Mutational analysis of an antibody Fv modelled against a bacterial DUF433 domain-containing protein

Target sequence: MSRGVKTWQQTEALLAVMTRAEKAQLLQWVVRDLGDAFPGVESSPGVCGGEPCIVRTRIPVWLLVQARRLGASEADLLQAYPSLRAEDLANAWAYYRSHRREIERQIREHEEA

Starting Fv: VH: DVQLQESGPSLVKPSQTLSLTCSVTGDSLTDFVWSWIRKFPGNRLEYMGYVSEDGRTGYNPSLKSRISITRDTSKNQYYLDLNSVTTEDTATYYCANELLDYWGQGTLVTVSA VL: DIVLTQSPATLSVTPGNSVSLSCRASQSIIMFLHWYQQKSHESPRLLIKFRKQLESGIPSRFSGSGSGTDFTLSINSVETEDFGMYFCQQGKDGPATFGGGTKLEIK

Predicted complex (target, then binder):
């Protein structure tokens, strides 16, 4: 049995015996822990300088957004980066829509440097 | 921090197969795309091909079916095989990551009778 | 294949002066143009990625400009450590291709 399956089974058992107050506290901790979490995108020290990047890659979201602005198609992006998949682009656009100010700042910093 | 190191013979006879190893530390082969590049006498650089995080390969058409890039994920190593070499394959061979921002030190391979 | 043409082939400069190196692509590569420096007996070193983005640890006297087919690497106030070969590389279409290089040498 994989660690992920065993971990989830143990978690379900704990949830079954927790009070509503305890579940509310757990939800608070999970929300804090997931703060920057986003499907298919991660920000890690030592990867892309901590900038949000497509998981499994070192390709930052700001780069994909900027490339689109300069006229690259999604097909162009998938061709330029063998590591990218179509779902990665969907995740990048979703990330951009919900983190617009951050990504716009990153584009400006890289273009004006 | 990613480090790459090429190893293999420095001298290969014409018509033989040139075989090189790239040892990667700091990242897993299954997380990124990895490349081979060579530099000819006279400062001409040629991108040779890649192996992706899930084992797909892409090769420079100029090398046609002479090139093979493989990997051993348990050793975190990937390999270059170039068949039927001639003196025109004399070059310094580099391994590098997908975005070509991390390069090995390079290894000179001379093809001579 | 996308052909990158670098000019001039050799550029002689007195330290302290500024220079510009040209790279022209045979077709549009949008922003997928990168610049490398290679000194004798060293591996290529990425200077500029995606036409303008300065790589970490590269002095600010290096800058890049252009888009589409015409790109320029500029070095403001060349220092003695800057002499060597400079290559452009496109990453838009496979296979990636490199320019023929510009040798920057002391005048």
């Amino acid at each position: 049995m994989s660690r992920g399956v065993k971990t989830w089974q143990q978690t379900e058992a704990l949830l079954a015996v927790m009070t509503r107050a305890e579940k509310a506290q757990l939800l608070q901790w999970v929300v804090r822990d997931l703060g920057d979490a986003f499907p298919g995108v991660e920000s890690s020290p030592g990867v892309c300088g901590g900038e949000p990047c497509i998981v499994r890659t070192r390709i930052p979201v700001w780069l994909l957004v900027q490339a689109r602005r300069l006229g690259a198609s999604e097909a162009d992006l998938l061709q330029a980066y063998p590591s990218l998949r179509a779902e990665d682009l969907a995740n990048a656009w979703a990330y951009y829509r919900s983190h617009r100010r951050e990504i716009e700042r990153q584009i400006r910093e890289h273009e004006e440097a | 921090d990613v480090q790459l190191q090429e190893s293999g013979p420095s001298l290969v006879k014409p018509s033989q197969t040139l075989s090189l190893t790239c040892s990667v530390t700091g990242d897993s082969l299954t997380d990124f795309v990895w490349s081979w590049i060579r530099k000819f006498p006279g400062n001409r650089l040629e991108y040779m091909g890649y192996v992706s995080e899930d084992g797909r390969t892409g090769y420079n058409p100029s090398l046609k079916s002479r090139i093979s890039i493989t990997r051993d994920t348990s050793k975190n190593q990937y390999y270059l095989d170039l068949n039927s070499v001639t003196t025109e394959d004399t070059a310094t061979y580099y391994c590098a990551n997908e975005l070509l921002d991390y390069w090995g030190q390079g290894t000179l391979v001379t093809v001579s009778a | 294949d996308i052909v990158l043409t670098q000019s001039p082939a050799t550029l002689s400069v007195t330290p302290g002066n500024s220079v510009s190196l040209s790279c022209r692509a045979s077709q549009s590569i949008i922003m997928f143009l990168h610049w490398y420096q290679q000194k004798s007996h060293e591996s290529p070193r990425l200077l500029i990625k995606f036409r303008k983005q300065l790589e970490s640890g590269i002095p600010s006297r290096f800058s890049g400009s252009g888009s589409g087919t015409d790109f320029t690497l500029s070095i403001n106030s060349v220092e003695t450590e800057d002499f060597g070969m400079y290559f452009c590389q496109q990453g838009k279409d496979g296979p990636a291709t490199f320019g023929g290089g510009t040798k920057l040498e002391i005048k």

The site on the DUF433 protein has a largely hydrophobic helical surface around L63, A67, L70 and A80, bordered by D76, Q79, H110 and E111. The light chain covers this surface, while the heavy chain meets the loops R56–I59 and Y81–R85. The prefixes H: and L: mark heavy- and light-chain residues, numbered sequentially along each chain; unprefixed residues belong to the target. All structures and binding changes are computational predictions, not observations. Each trial is made from and compared with the reference, the best design up to that point.

Trial 1 is L:M31S+L:F50L. The methionine lies against L63, Q66, A67 and L70, and the phenylalanine against L63 and Y81. In a word, the prediction is neutral. The serine retains only L70, and the leucine touches L63 and A67. New contacts nearby, including H:L99 with I59, may offset the smaller side chains.

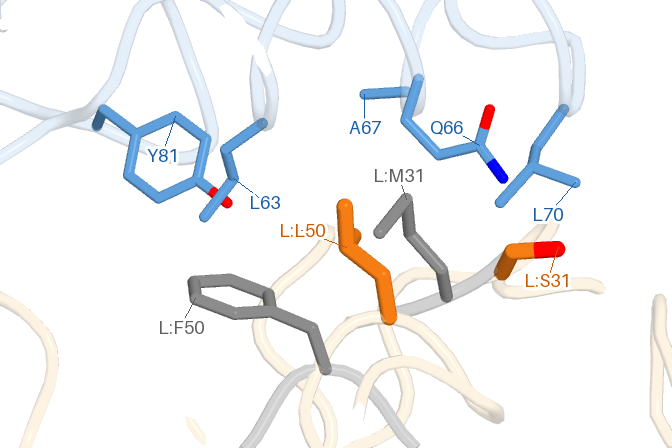
L:M31S and L:F50L beside L63, Q66, A67, L70 and Y81, with old side chains gray, new ones orange and target residues blue. Dashes in these pictures mark polar contacts in a single prediction; only those that persist from model to model count as bonds in the text.

Trial 2, L:R51A+L:K92Y, replaces residues that form salt bridges with E111 and D76, respectively. Predicted affinity stands below that of the reference. The complex cannot be modelled reliably. The L:R51 bridge also disappeared in trial 1 without net cost, making the lysine the likelier source of the loss.

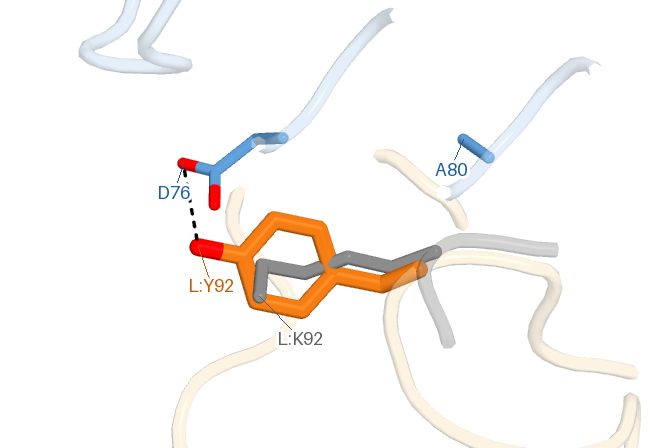
L:K92Y with D76 and A80.

Trial 3, H:Y50L+L:I30L, alters a tyrosine resting on P82 and an isoleucine contacting L70 and A72. The computed outcome for target engagement is a large loss. No dependable structure emerges. Aromatic rings stack well on proline, which may explain the cost, although the reshaped light-chain residue could contribute.

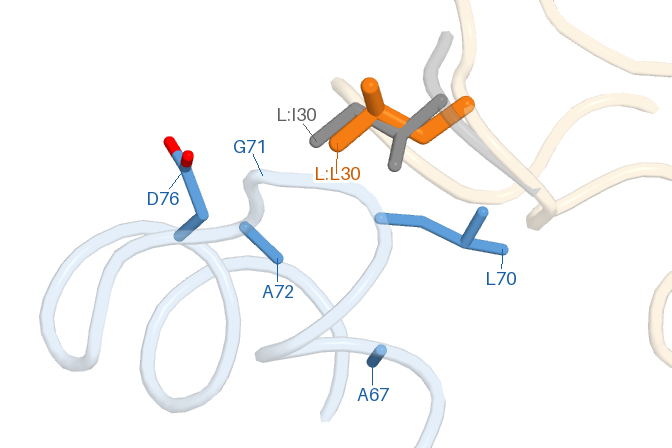
L:I30L with A67, L70, G71, A72 and D76.

Trial 4 is H:F32D+L:Q53W. The phenylalanine covers R56, T57 and R58; the glutamine touches W62 and hydrogen-bonds to H110. In this model, the pair leaves the Fv about as good at binding. The aspartate forms a salt bridge with R58, and the tryptophan meets W62, L63 and H110 without the hydrogen bond. Each apparently trades one interaction for another.

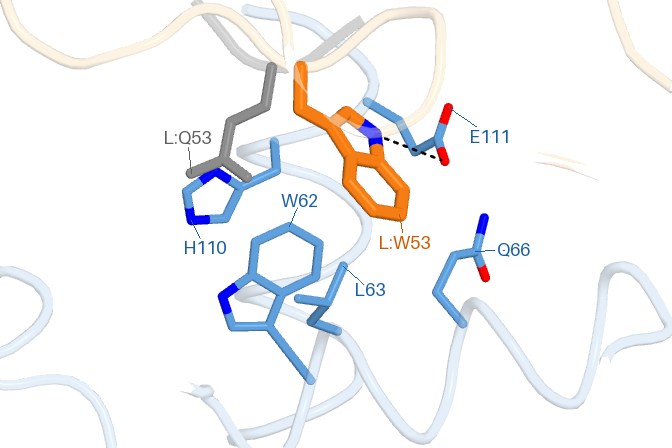
L:Q53W with W62, L63, Q66, H110 and E111.

Trial 5, H:F32T+L:F32Y, changes the heavy-chain ring over R56–R58 and the light-chain ring nestled among A72, L77, A80 and Y81. In short, the prediction is much worse. The binding geometry is uncertain. Since the heavy-chain position tolerated aspartate, an added hydroxyl in the light chain's hydrophobic niche is the more plausible cause.

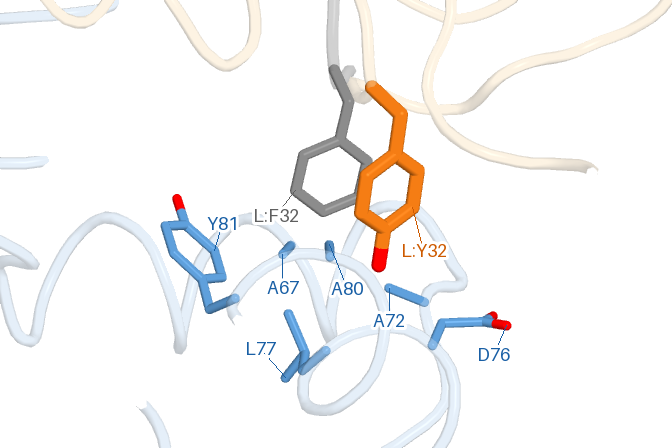
L:F32Y with A67, A72, D76, L77, A80 and Y81.

Trial 6, H:F32H+H:D54Q, replaces the ring over R56–R58 and an aspartate paired with R85. Modelled affinity stands roughly level with the reference. The histidine only grazes R56, the glutamine only grazes R85, and H:R56 loses its hydrogen bond to the P82 backbone. The contacts do not explain why these losses cost so little.

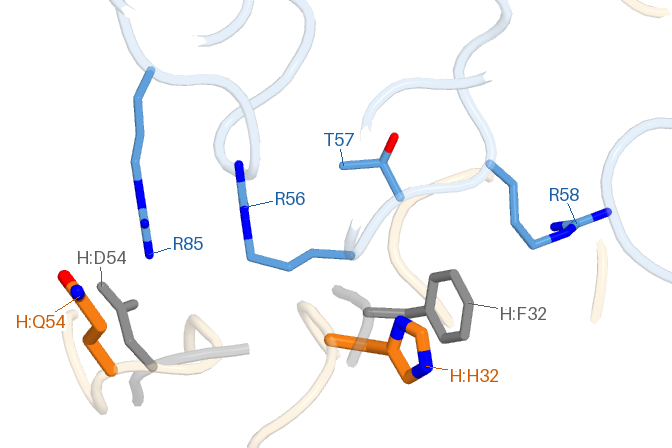
H:F32H and H:D54Q with R56, T57, R58 and R85.

Trial 7, H:F32G+L:Q53M, removes the side chain over R56–R58 and changes the glutamine beside W62 and H110. The predicted outcome is essentially no change. The glycine makes no persistent contact, and the methionine touches W62 and H110 without hydrogen bonding. R58 switches partners from H:D27 to H:D101, so this loop may adapt readily.

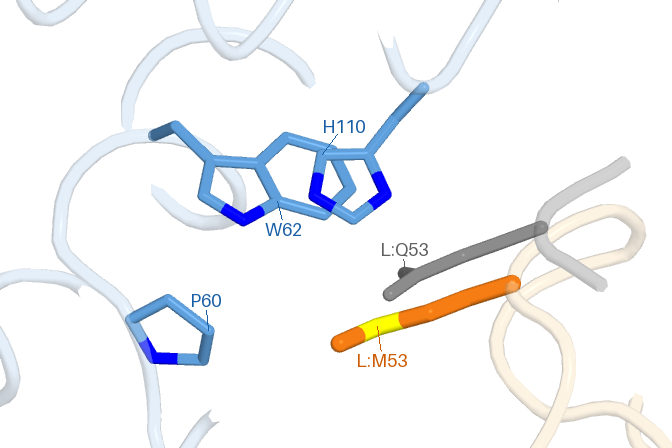
L:Q53M with P60, W62 and H110.

Trial 8 is H:T30S+H:E53Y. The threonine has no lasting target contact, while the glutamate forms salt bridges with R56 and R85. In this model, the Fv binds better, and this design becomes the reference. The tyrosine lies against R56 and S83 and hydrogen-bonds to R85 and the S83 backbone. The serine brushes R56, and H:F32 gains a backbone hydrogen bond with it. Close aromatic packing may be worth more than exposed charge pairs here, though neither mutation is tested alone.

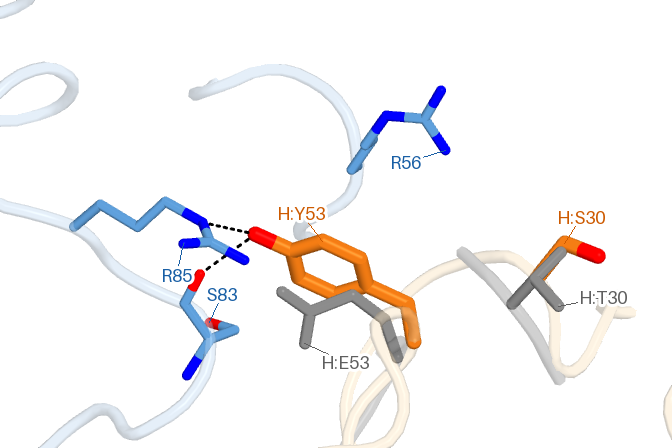
H:T30S and H:E53Y with R56, S83 and R85.

Trial 9, L:M31H+L:G94A, changes a methionine now against Q66, A67 and L70 and a glycine just reaching Q79. Put briefly, the prediction is much better, and both mutations enter the reference. The histidine rests on A67 and L70, and the alanine backbone hydrogen-bonds to Q79. L:Q53 bonds to Q66 and H:L99 reaches I59, while the salt bridges to E111 and the H:Y53 bond to S83 disappear. Alanine may stiffen its loop and histidine may improve the fit, but their contributions cannot be separated.

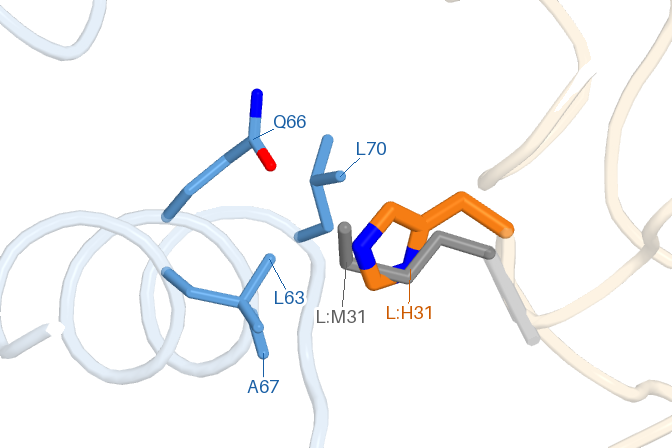
L:M31H with L63, Q66, A67 and L70.

Trial 10, H:D31Y+L:K92Y, replaces an aspartate in slight contact with R56 and the lysine paired with D76. Predicted affinity stands far below the reference. The heavy-chain tyrosine settles against R56, and the light-chain tyrosine touches and hydrogen-bonds to D76. Together with trial 2, this suggests that a neutral hydrogen bond substitutes poorly for the lysine's charge.

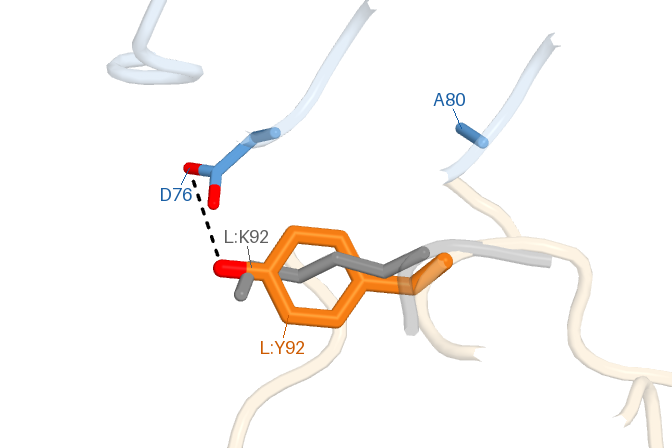
L:K92Y with D76 and A80.

Trial 11 is H:F32G+H:S52T. The phenylalanine covers R56–R58 and bonds to R56 backbone to backbone; the serine skims S83. The computed outcome is no appreciable change. Glycine preserves the backbone bond and threonine reaches P82, while H:E98 and H:L99 lose some packing. The heavy-chain ring again looks dispensable.

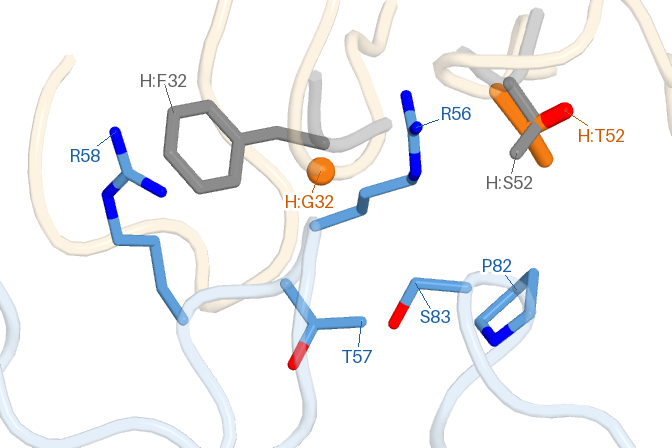
H:F32G and H:S52T with R56, T57, R58, P82 and S83.

Trial 12, L:Q53M+L:K92Y, changes the partners of Q66 and D76. In this model, the Fv binds much less well. The methionine turns to W62 and H110, the tyrosine hydrogen-bonds to D76, and L:A94 loses its bond to Q79. Every design containing L:K92Y has fared worse, implicating the missing salt bridge, although losing the Q66 bond may also matter.

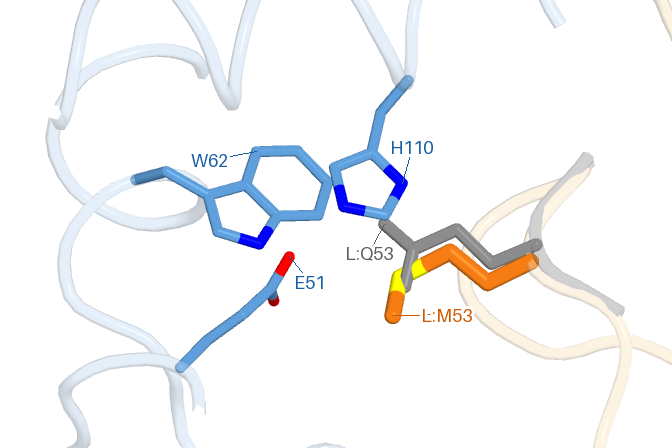
L:Q53M with E51, W62 and H110, the old binder superimposed on the new pose.

Trial 13, H:D31H+H:Y50R, alters the aspartate near R56 and the tyrosine on P82. In brief, the prediction is far worse. The Fv cannot be placed with confidence. Arginine would remove the ring from P82 and add positive charge near an arginine-rich surface, either of which could be costly.

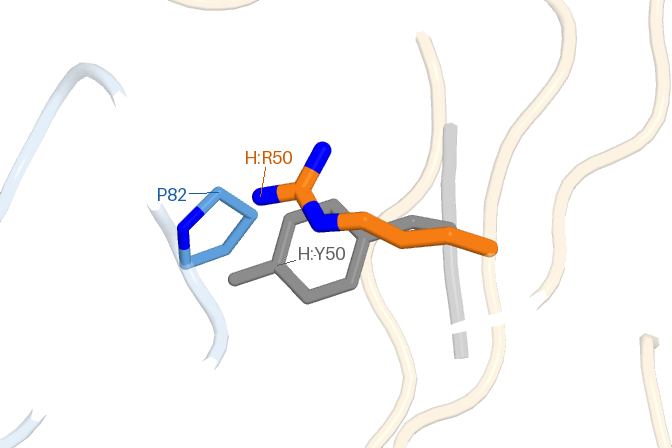
H:Y50R with P82.

Trial 14, H:F32D+H:Y50M, replaces the rings over R56–R58 and P82. Modelled affinity stands far below the reference. No trustworthy complex results. H:F32D was tolerated in an earlier background, so the likelier explanation is that flexible methionine cannot stand in for the tyrosine.

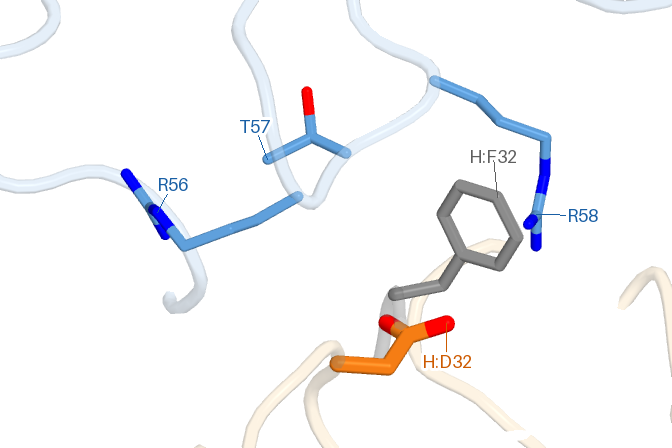
H:F32D with R56, T57 and R58.

Trial 15, H:D31P+H:Y50F, again changes the aspartate near R56 and the tyrosine on P82. The predicted outcome is a large loss. Proline still grazes R56 and phenylalanine still covers P82, though the H:L99–I59 and L:A94–Q79 contacts vanish. The local contacts offer little explanation; the tyrosine hydroxyl may matter, or proline may distort its loop.

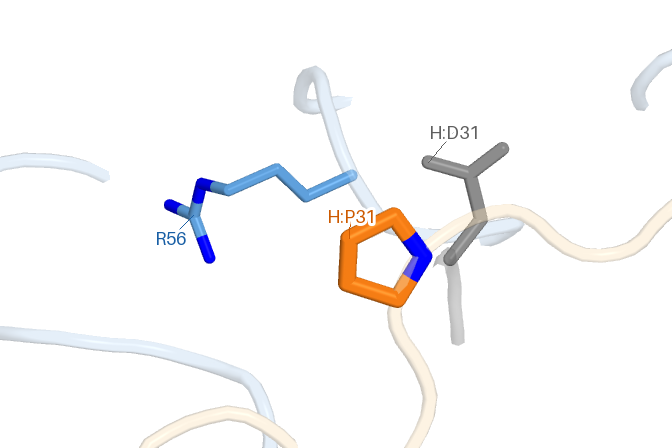
H:D31P with R56.

Trial 16, H:D31Y+H:F32G, changes the aspartate grazing R56 and the adjacent ring over R56–R58. In this model, the Fv binds better, and the design becomes the reference. The tyrosine lies against R56 and R58, while glycine keeps the backbone bond to R56. Because H:F32G appeared in neutral pairs, the tyrosine probably supplies the gain, perhaps using the room glycine leaves. This also points to L:K92Y as the liability in trial 10.

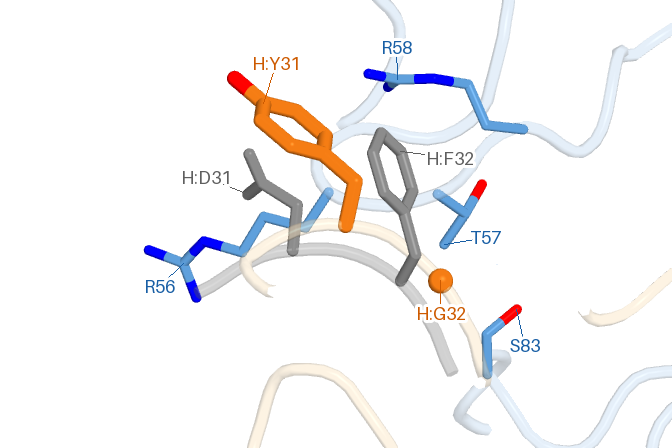
H:D31Y and H:F32G with R56, T57, R58 and S83.

The best design overall carries H:T30S+H:D31Y+H:F32G+H:E53Y+L:M31H+L:G94A. Its interface is confidently modelled, and it is predicted to bind far better than the starting Fv.

Final Fv: VH: DVQLQESGPSLVKPSQTLSLTCSVTGDSLSYGVWSWIRKFPGNRLEYMGYVSYDGRTGYNPSLKSRISITRDTSKNQYYLDLNSVTTEDTATYYCANELLDYWGQGTLVTVSA VL: DIVLTQSPATLSVTPGNSVSLSCRASQSIIHFLHWYQQKSHESPRLLIKFRKQLESGIPSRFSGSGSGTDFTLSINSVETEDFGMYFCQQGKDAPATFGGGTKLEIK

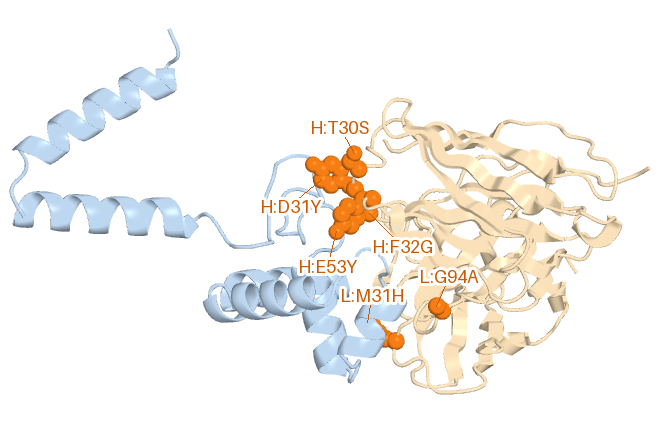
The whole final complex, with the target pale blue, the binder pale orange and side chains that differ from the start as orange spheres.

The predictions favor tyrosines against the target's arginine-bearing loops: H:Y31 on R56 and R58, with glycine beside it, and H:Y53 on R56 and S83. H:Y50 belongs over P82, supported by H:E98 bonding to S83 and H:L99 against I59 and Y81. On the helical surface, they favor hydrophobic L:I30 and L:F32, histidine at L:31, alanine at L:94 with its backbone bonded to Q79, and a positive L:K92 opposite D76. Salt bridges to E111 appear expendable, and H:32 accepts varied side chains. Although all mutations were tested in pairs, the predictions argue most consistently against replacing H:Y50 or exchanging L:K92 for tyrosine, and more tentatively against adding a hydroxyl to L:F32.